Biochemist: This site mixes greasy and aromatic side chains with charges of both signs, mostly along beta strands. How does a helical, 65-residue minibinder suit such a surface? The target is PdeM, a ligase-associated DNA damage response endonuclease from Pseudomonadota.

Target sequence: MPAPYPVNLAGEELWLLPEKALYWPAQETLMVADVHFGKAAAYRSLGQPVPHGTTASNIAVLDGLLASLACRQLIFLGDFLHGPGSHAPGTLKALSDWRARYSHLAMTLIRGNHDKRAGDPPPELNIRVVPEPLLLGPFAVQHEPTPHASRHVLAGHVHPVYHLSGKGRQRLRLACFRLGSEISLLPAFGAFTGGYRVDQDSDCRIFVIGDNEIWPVS

Starting binder: MTPLEREFQAIAASGKTVRQKLNEALRATLAYLGITADKGAENTPRILPKLLMVLRMLAREQAKQ

A model of the two together, with the target as the first chain:
Amino acid sequence: MPAPYPVNLAGEELWLLPEKALYWPAQETLMVADVHFGKAAAYRSLGQPVPHGTTASNIAVLDGLLASLACRQLIFLGDFLHGPGSHAPGTLKALSDWRARYSHLAMTLIRGNHDKRAGDPPPELNIRVVPEPLLLGPFAVQHEPTPHASRHVLAGHVHPVYHLSGKGRQRLRLACFRLGSEISLLPAFGAFTGGYRVDQDSDCRIFVIGDNEIWPVS
Amino acid sequence: MTPLEREFQAIAASGKTVRQKLNEALRATLAYLGITADKGAENTPRILPKLLMVLRMLAREQAKQ
């Protein structure tokens, strides 16, 4: 198992994982944001080149996490499916086969308040779909990073990236966690080439993901 | 130690901000690898291992404090 990076948020120890996941050991809870299952199938249906980070590779990473961590629940912080073309039969079969391997694992998808996704996962996947916020101890777990009156927000949606600038227009974007005083952002679990640039604030901590390692950069 | 690694040591020991150091390390890495394209995503697998060297050096410099 890759070395987790422990942090304290709202009085709780959480583990930042190089697999772009957040784990809460005390509650045996694994959280991932923005998986976008079916991305490759959607691209193929449009005649476009198949991007990196296929459904099979995302499932393989989840399998590794679930084999390495004691998990009672898995929470998806929105954007479970990539888009309307993600309901291809091959994608749905892969997800169904995967779900059957973890029939005892509680799985929850948090849907955003204003987000009409490519449709909810099929009911056969037995994934509980709930609105945000999902209240878990001192946390409000959400898709969108909307402030909460009394709880620390754990959210995705924006796909936080840390930008480095080369010469001219050369740039490198690194997926990152951004831990703020009231809101903390998970990187997108699914492979992406874009994302939202996070800026350094005096009250935030930024952790970049390099290969299988977590690096604080603030 | 390679010439790039010596350059990284000088960058890490400088009085600059972490972002400035990482940007300088990226520029040094691109020059070392001969990368002139303006799309960094295609070259990330070649660039990232070199930047991780700088991140390790920055962590060592921080531990001296």

Structural biologist: Bear in mind that every structure and binding verdict here is computed from a model, not measured. Each step is compared with the current lead, initially the starting binder.

Biochemist: Would the L22I variant be expected to bind less well than the start?

Structural biologist: Yes, far less well. The binder's L22, on helix 2, rests against the target's L164, and with isoleucine the model finds no reliable placement for the binder. Branching next to the backbone may fit this spot poorly.

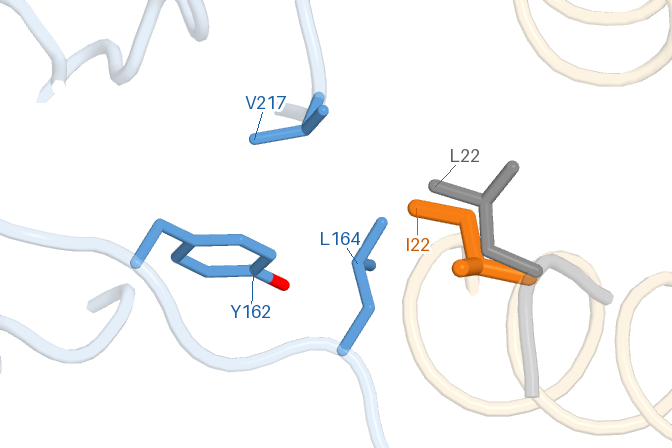
L22I near target Y162, L164 and V217, with the old side chain gray, the new one orange and target residues blue. The close-ups each come from a single predicted structure, whose polar contacts are dashed; only those that persist from model to model count as bonds in the text.

Biochemist: If N23G/L55F were adopted, would it be worth keeping?

Structural biologist: No, predicted binding declines. Binder N23 touches target L164 and S165 and hydrogen-bonds to the S165 backbone, while binder L55, on helix 4, meets target W215. The variant's docking is uncertain, and neither mutation can be blamed individually.

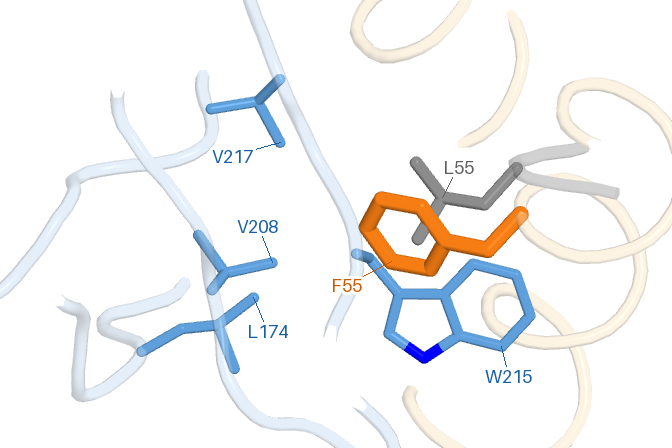
L55F with target L174, V208, W215 and V217.

Biochemist: Which direction does binding move with R56L?

Structural biologist: Sharply downward, in the prediction. R56, on binder helix 4, forms a salt bridge with target E213 and leans on W215. Leucine cannot pair with a carboxylate, which may be why no convincing complex emerges.

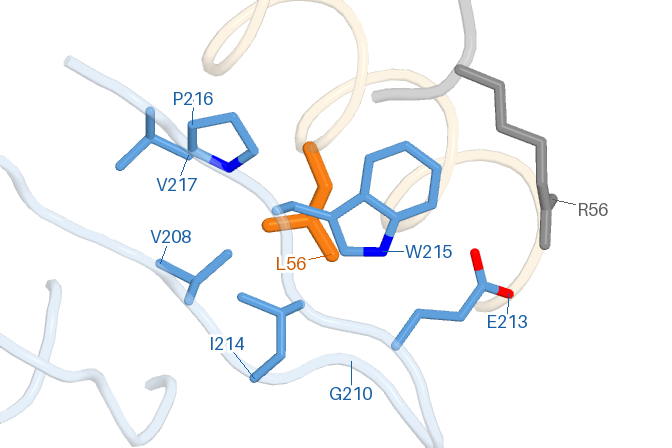
R56L laid onto the earlier design's pose, near target E213, W215 and P216.

Biochemist: Suppose I claim R56Y is a better binder than the current lead. Agree or disagree?

Structural biologist: Disagree; it is predicted to bind far worse, again without a dependable bound arrangement. Tyrosine could in principle stack against target W215, so both replacements suggest that arginine's charge and reach matter here.

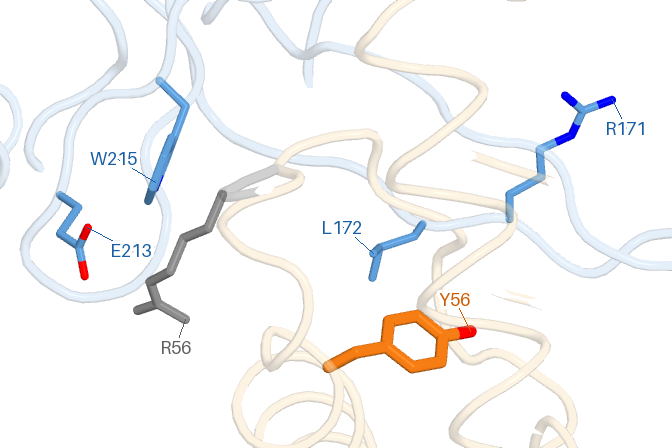
R56Y laid onto the earlier design's pose, with target R171, L172, E213 and W215.

Biochemist: Would A37T bind less well than the current lead?

Structural biologist: No, about as well, by the model. Binder A37, on helix 3, hydrogen-bonds to target Q170 through its backbone, and threonine does the same. A main-chain bond plausibly cares little about this swap. The start remains the current lead.

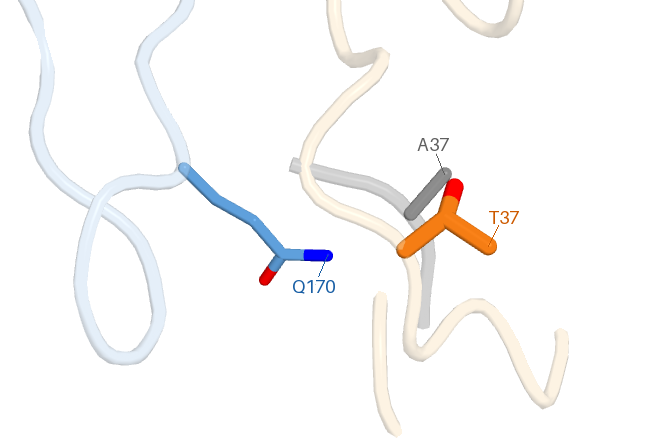
A37T beside target Q170.

Biochemist: Would L52R be worth keeping for binding purposes?

Structural biologist: Yes, predicted binding improves. On binder helix 4, L52 lies against target G210, D211 and W215. Arginine gives up G210 but keeps the others and forms salt bridges with D211 and E213, so a cation seems to suit this acidic patch. Binder L48 also gains target L174 and W215, and binder L51 reaches W215 as R56 leaves it. L52R is carried forward.

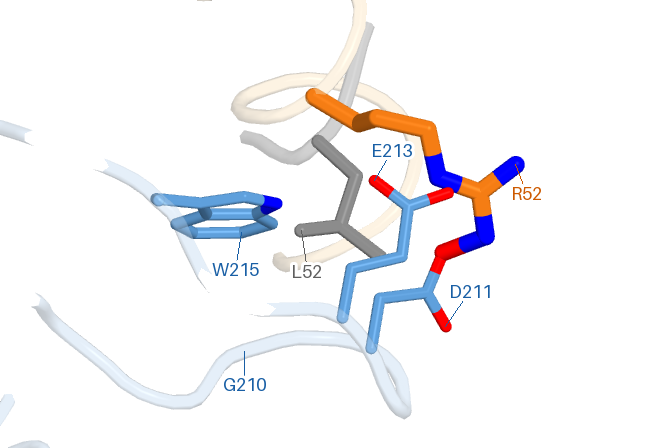
L52R among target G210, D211, E213 and W215.

Biochemist: Which way does binding go with L22W/R52T?

Structural biologist: Steeply downward, the model says, and it cannot place the binder with confidence. In the current lead, L22 touches target L164 and V217, where tryptophan may be too bulky, and threonine cannot make R52's salt bridges. Either mutation, or both, could be responsible.

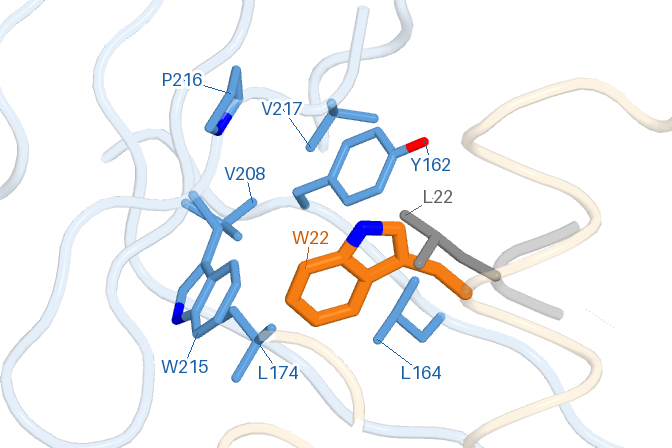
L22W with target Y162, L164, W215 and V217.

Biochemist: My next claim is that L30N/T44M beats the current lead. Do you agree?

Structural biologist: No, computed binding is about equal. On binder helix 2, N30 hydrogen-bonds to target Q170, which leucine simply touches. On helix 4, M44 keeps threonine's contact with target L172 and extends to L174. Binder I47 gains target L172, but binder L22 and L48 lose target V217 and G210, respectively. The changes may cancel, and neither mutation is kept.

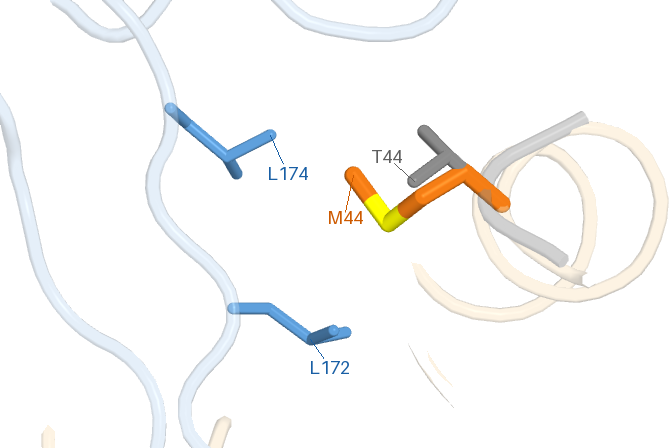
T44M beside target L172 and L174.

Biochemist: Would R19I/D38A bind less well?

Structural biologist: Yes, predicted binding is far weaker, with no trustworthy complex. R19, on binder helix 2, lies against target Y162, hydrogen-bonds to the H163 and V198 backbones and pairs with D199, though it sits near the like-charged R197. Binder D38, on helix 3, only grazes target R169, Q170 and R171. It is tempting to blame R19I, but this step doesn't separate the mutations.

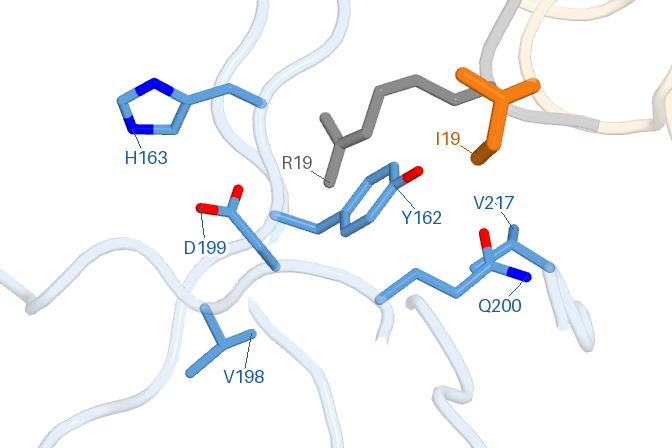
R19I with target Y162, H163, V198 and D199.

Biochemist: If L55M were adopted, would it earn its place?

Structural biologist: Yes, modelled binding improves greatly, and it joins the current lead. Both leucine and methionine sit against target W215, while binder L22 loses target V217, so the contacts don't explain the gain. A flexible, unbranched chain might settle better on the indole ring, but that is conjecture.

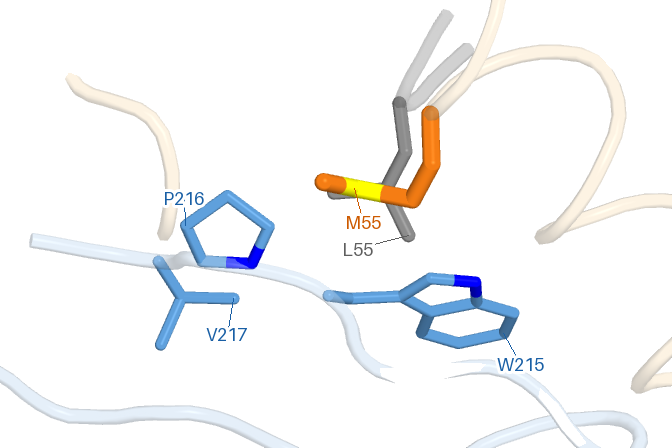
L55M beside target W215, P216 and V217.

Biochemist: Where does binding move with R19A?

Structural biologist: Nowhere much; the prediction stays flat. Alanine gives up arginine's hydrogen bonds and salt bridge and merely brushes target Y162, Q200 and V217. Binder R27 gains target K167, and binder N23 loses target L164. Relief from repulsion by target R197 may offset the losses. Arginine looks dispensable in this design, though the current lead stays unchanged.

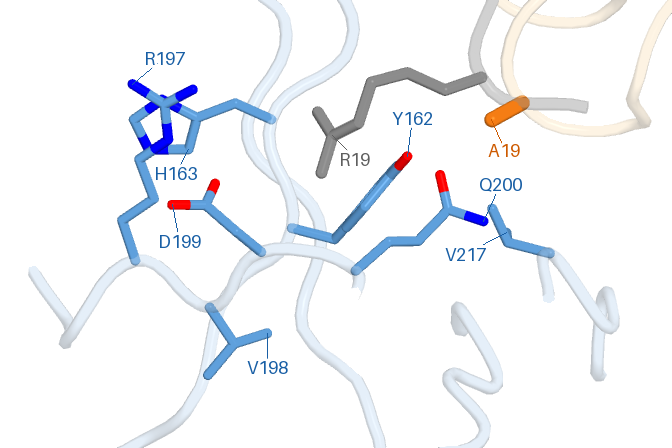
R19A with target Y162, R197, D199, Q200 and V217.

Biochemist: Agree or disagree that R19A/G40I is a better binder than the current lead?

Structural biologist: Agree, it is predicted to bind better. G40, on binder helix 3, has no steady partner, whereas isoleucine lies along target Q170, R171 and L172. Binder A37 also settles against Q170, although binder L26 loses target S165 and G166. A19 behaves as before, and since R19A alone is neutral, the gain points to G40I, probably through added buried surface. Both mutations are carried forward.

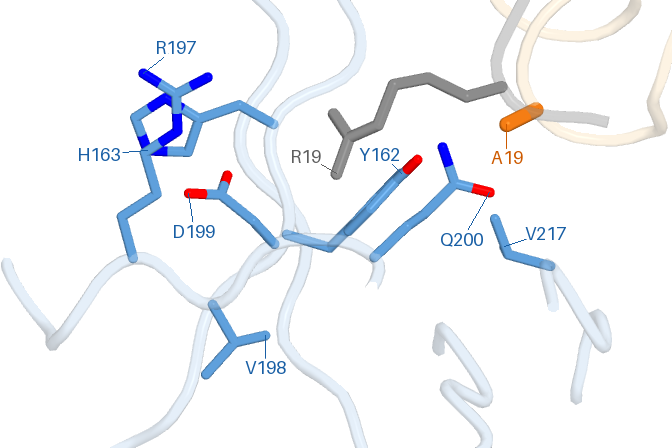
R19A with target Y162, H163, R197 and D199.

Biochemist: Would L22M bind less well than this new lead?

Structural biologist: No, it is expected to bind about as well, and leucine stays. Methionine retains target L164 and also reaches W215, without evident benefit. Like leucine, and unlike isoleucine, it has no branch next to the backbone, which may be why it is tolerated, though the surrounding design has changed since L22I.

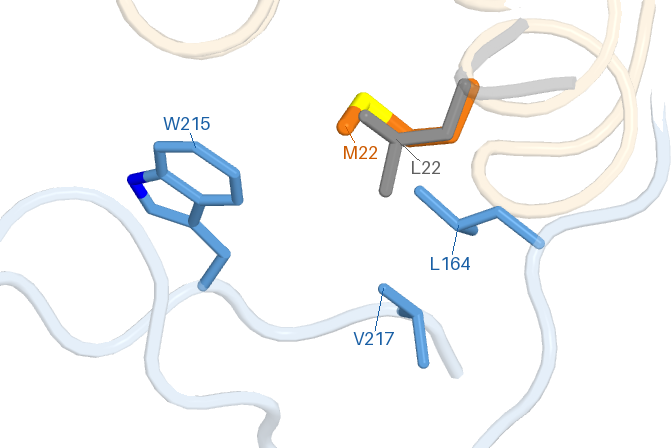
L22M near target L164, W215 and V217.

Biochemist: Is L30Y worth adopting?

Structural biologist: No, binding declines in the model. Binder L30 rests on target Q170, but tyrosine meets G166 instead, and binder L48 loses target G210. Leucine and the earlier asparagine both engage Q170, so the larger ring may be unable to sit beside it.

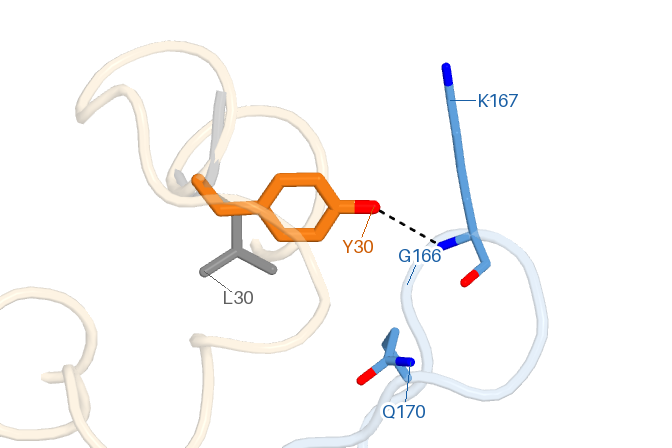
L30Y with target G166, K167 and Q170.

Biochemist: In which direction does M55D take binding?

Structural biologist: Neither; predicted binding holds level, and methionine stays. Aspartate still touches target W215, but brings a negative charge near E213. Binder A19 gains a backbone-to-backbone hydrogen bond with target V217, while binder L48 loses target L174. That bond might compensate, but the contacts don't fully explain the tolerance. Greasiness alone evidently cannot account for methionine's advantage over leucine.

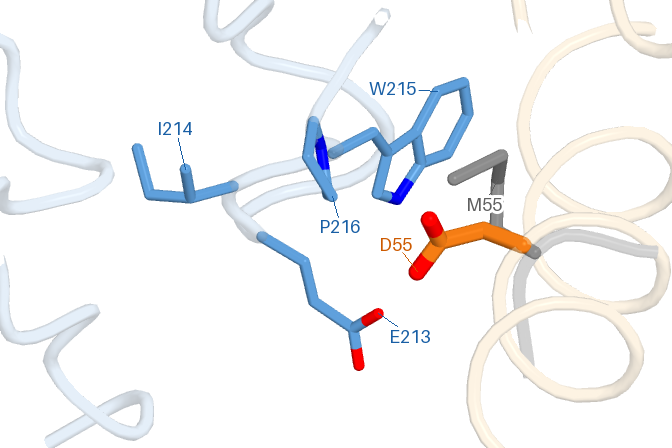
M55D beside target E213, I214, W215 and P216.

Biochemist: Say I claim that N23D outdoes the current lead. Would you agree?

Structural biologist: I'd disagree; the two are predicted to be about equal, so it isn't kept. Like asparagine, the binder's aspartate touches target S165 and hydrogen-bonds to its backbone. Both offer an oxygen acceptor at similar reach, which may be all this position needs.

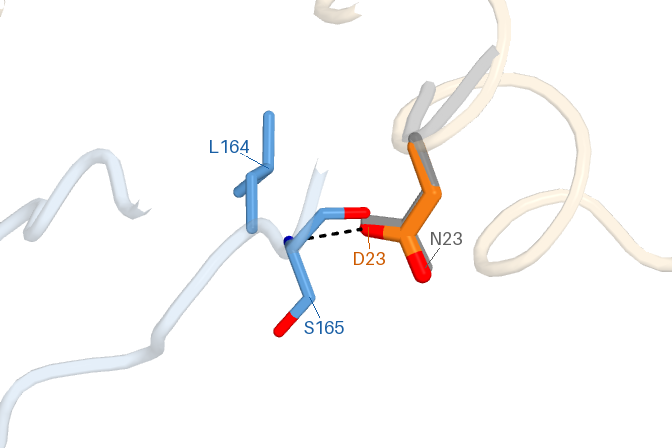
N23D beside target L164 and S165.

Biochemist: Which design ranks highest overall?

Structural biologist: The one carrying R19A/G40I/L52R/L55M. It is predicted to bind far better than the start, with a confidently modelled interface.

Its sequence: MTPLEREFQAIAASGKTVAQKLNEALRATLAYLGITADKIAENTPRILPKLRMVMRMLAREQAKQ

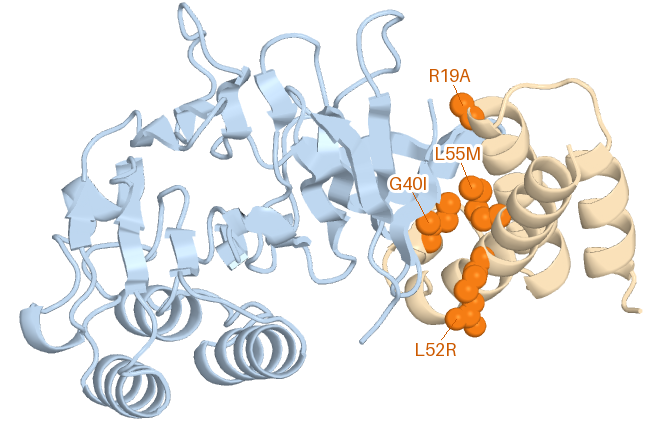
The whole final complex, with the target pale blue, the binder pale orange and the side chains of R19A/G40I/L52R/L55M as orange spheres.

Biochemist: So what does this target want from a binder?

Structural biologist: The predictions favor arginines at binder positions 52 and 56, paired in the final design with target D211 and E213. Beside them, binder L48, L51 and M55 gather around target W215. At 55, methionine ranks well above leucine, although aspartate does about as well as methionine.

Along helix 2, they favor leucine or methionine at 22 against target L164, and a short hydrogen-bonding side chain at 23 for the target's S165 backbone. Binder L26, I40 and T44 cover target L172, with isoleucine preferred to glycine at 40, and binder L30 meets target Q170. Alanine suffices at binder position 19, and 37 tolerates threonine.

They argue against isoleucine at 22, tyrosine at 30, and leucine or tyrosine at 56. N23G/L55F, L22W/R52T and R19I/D38A also lower predicted binding, though each can be judged only as a pair.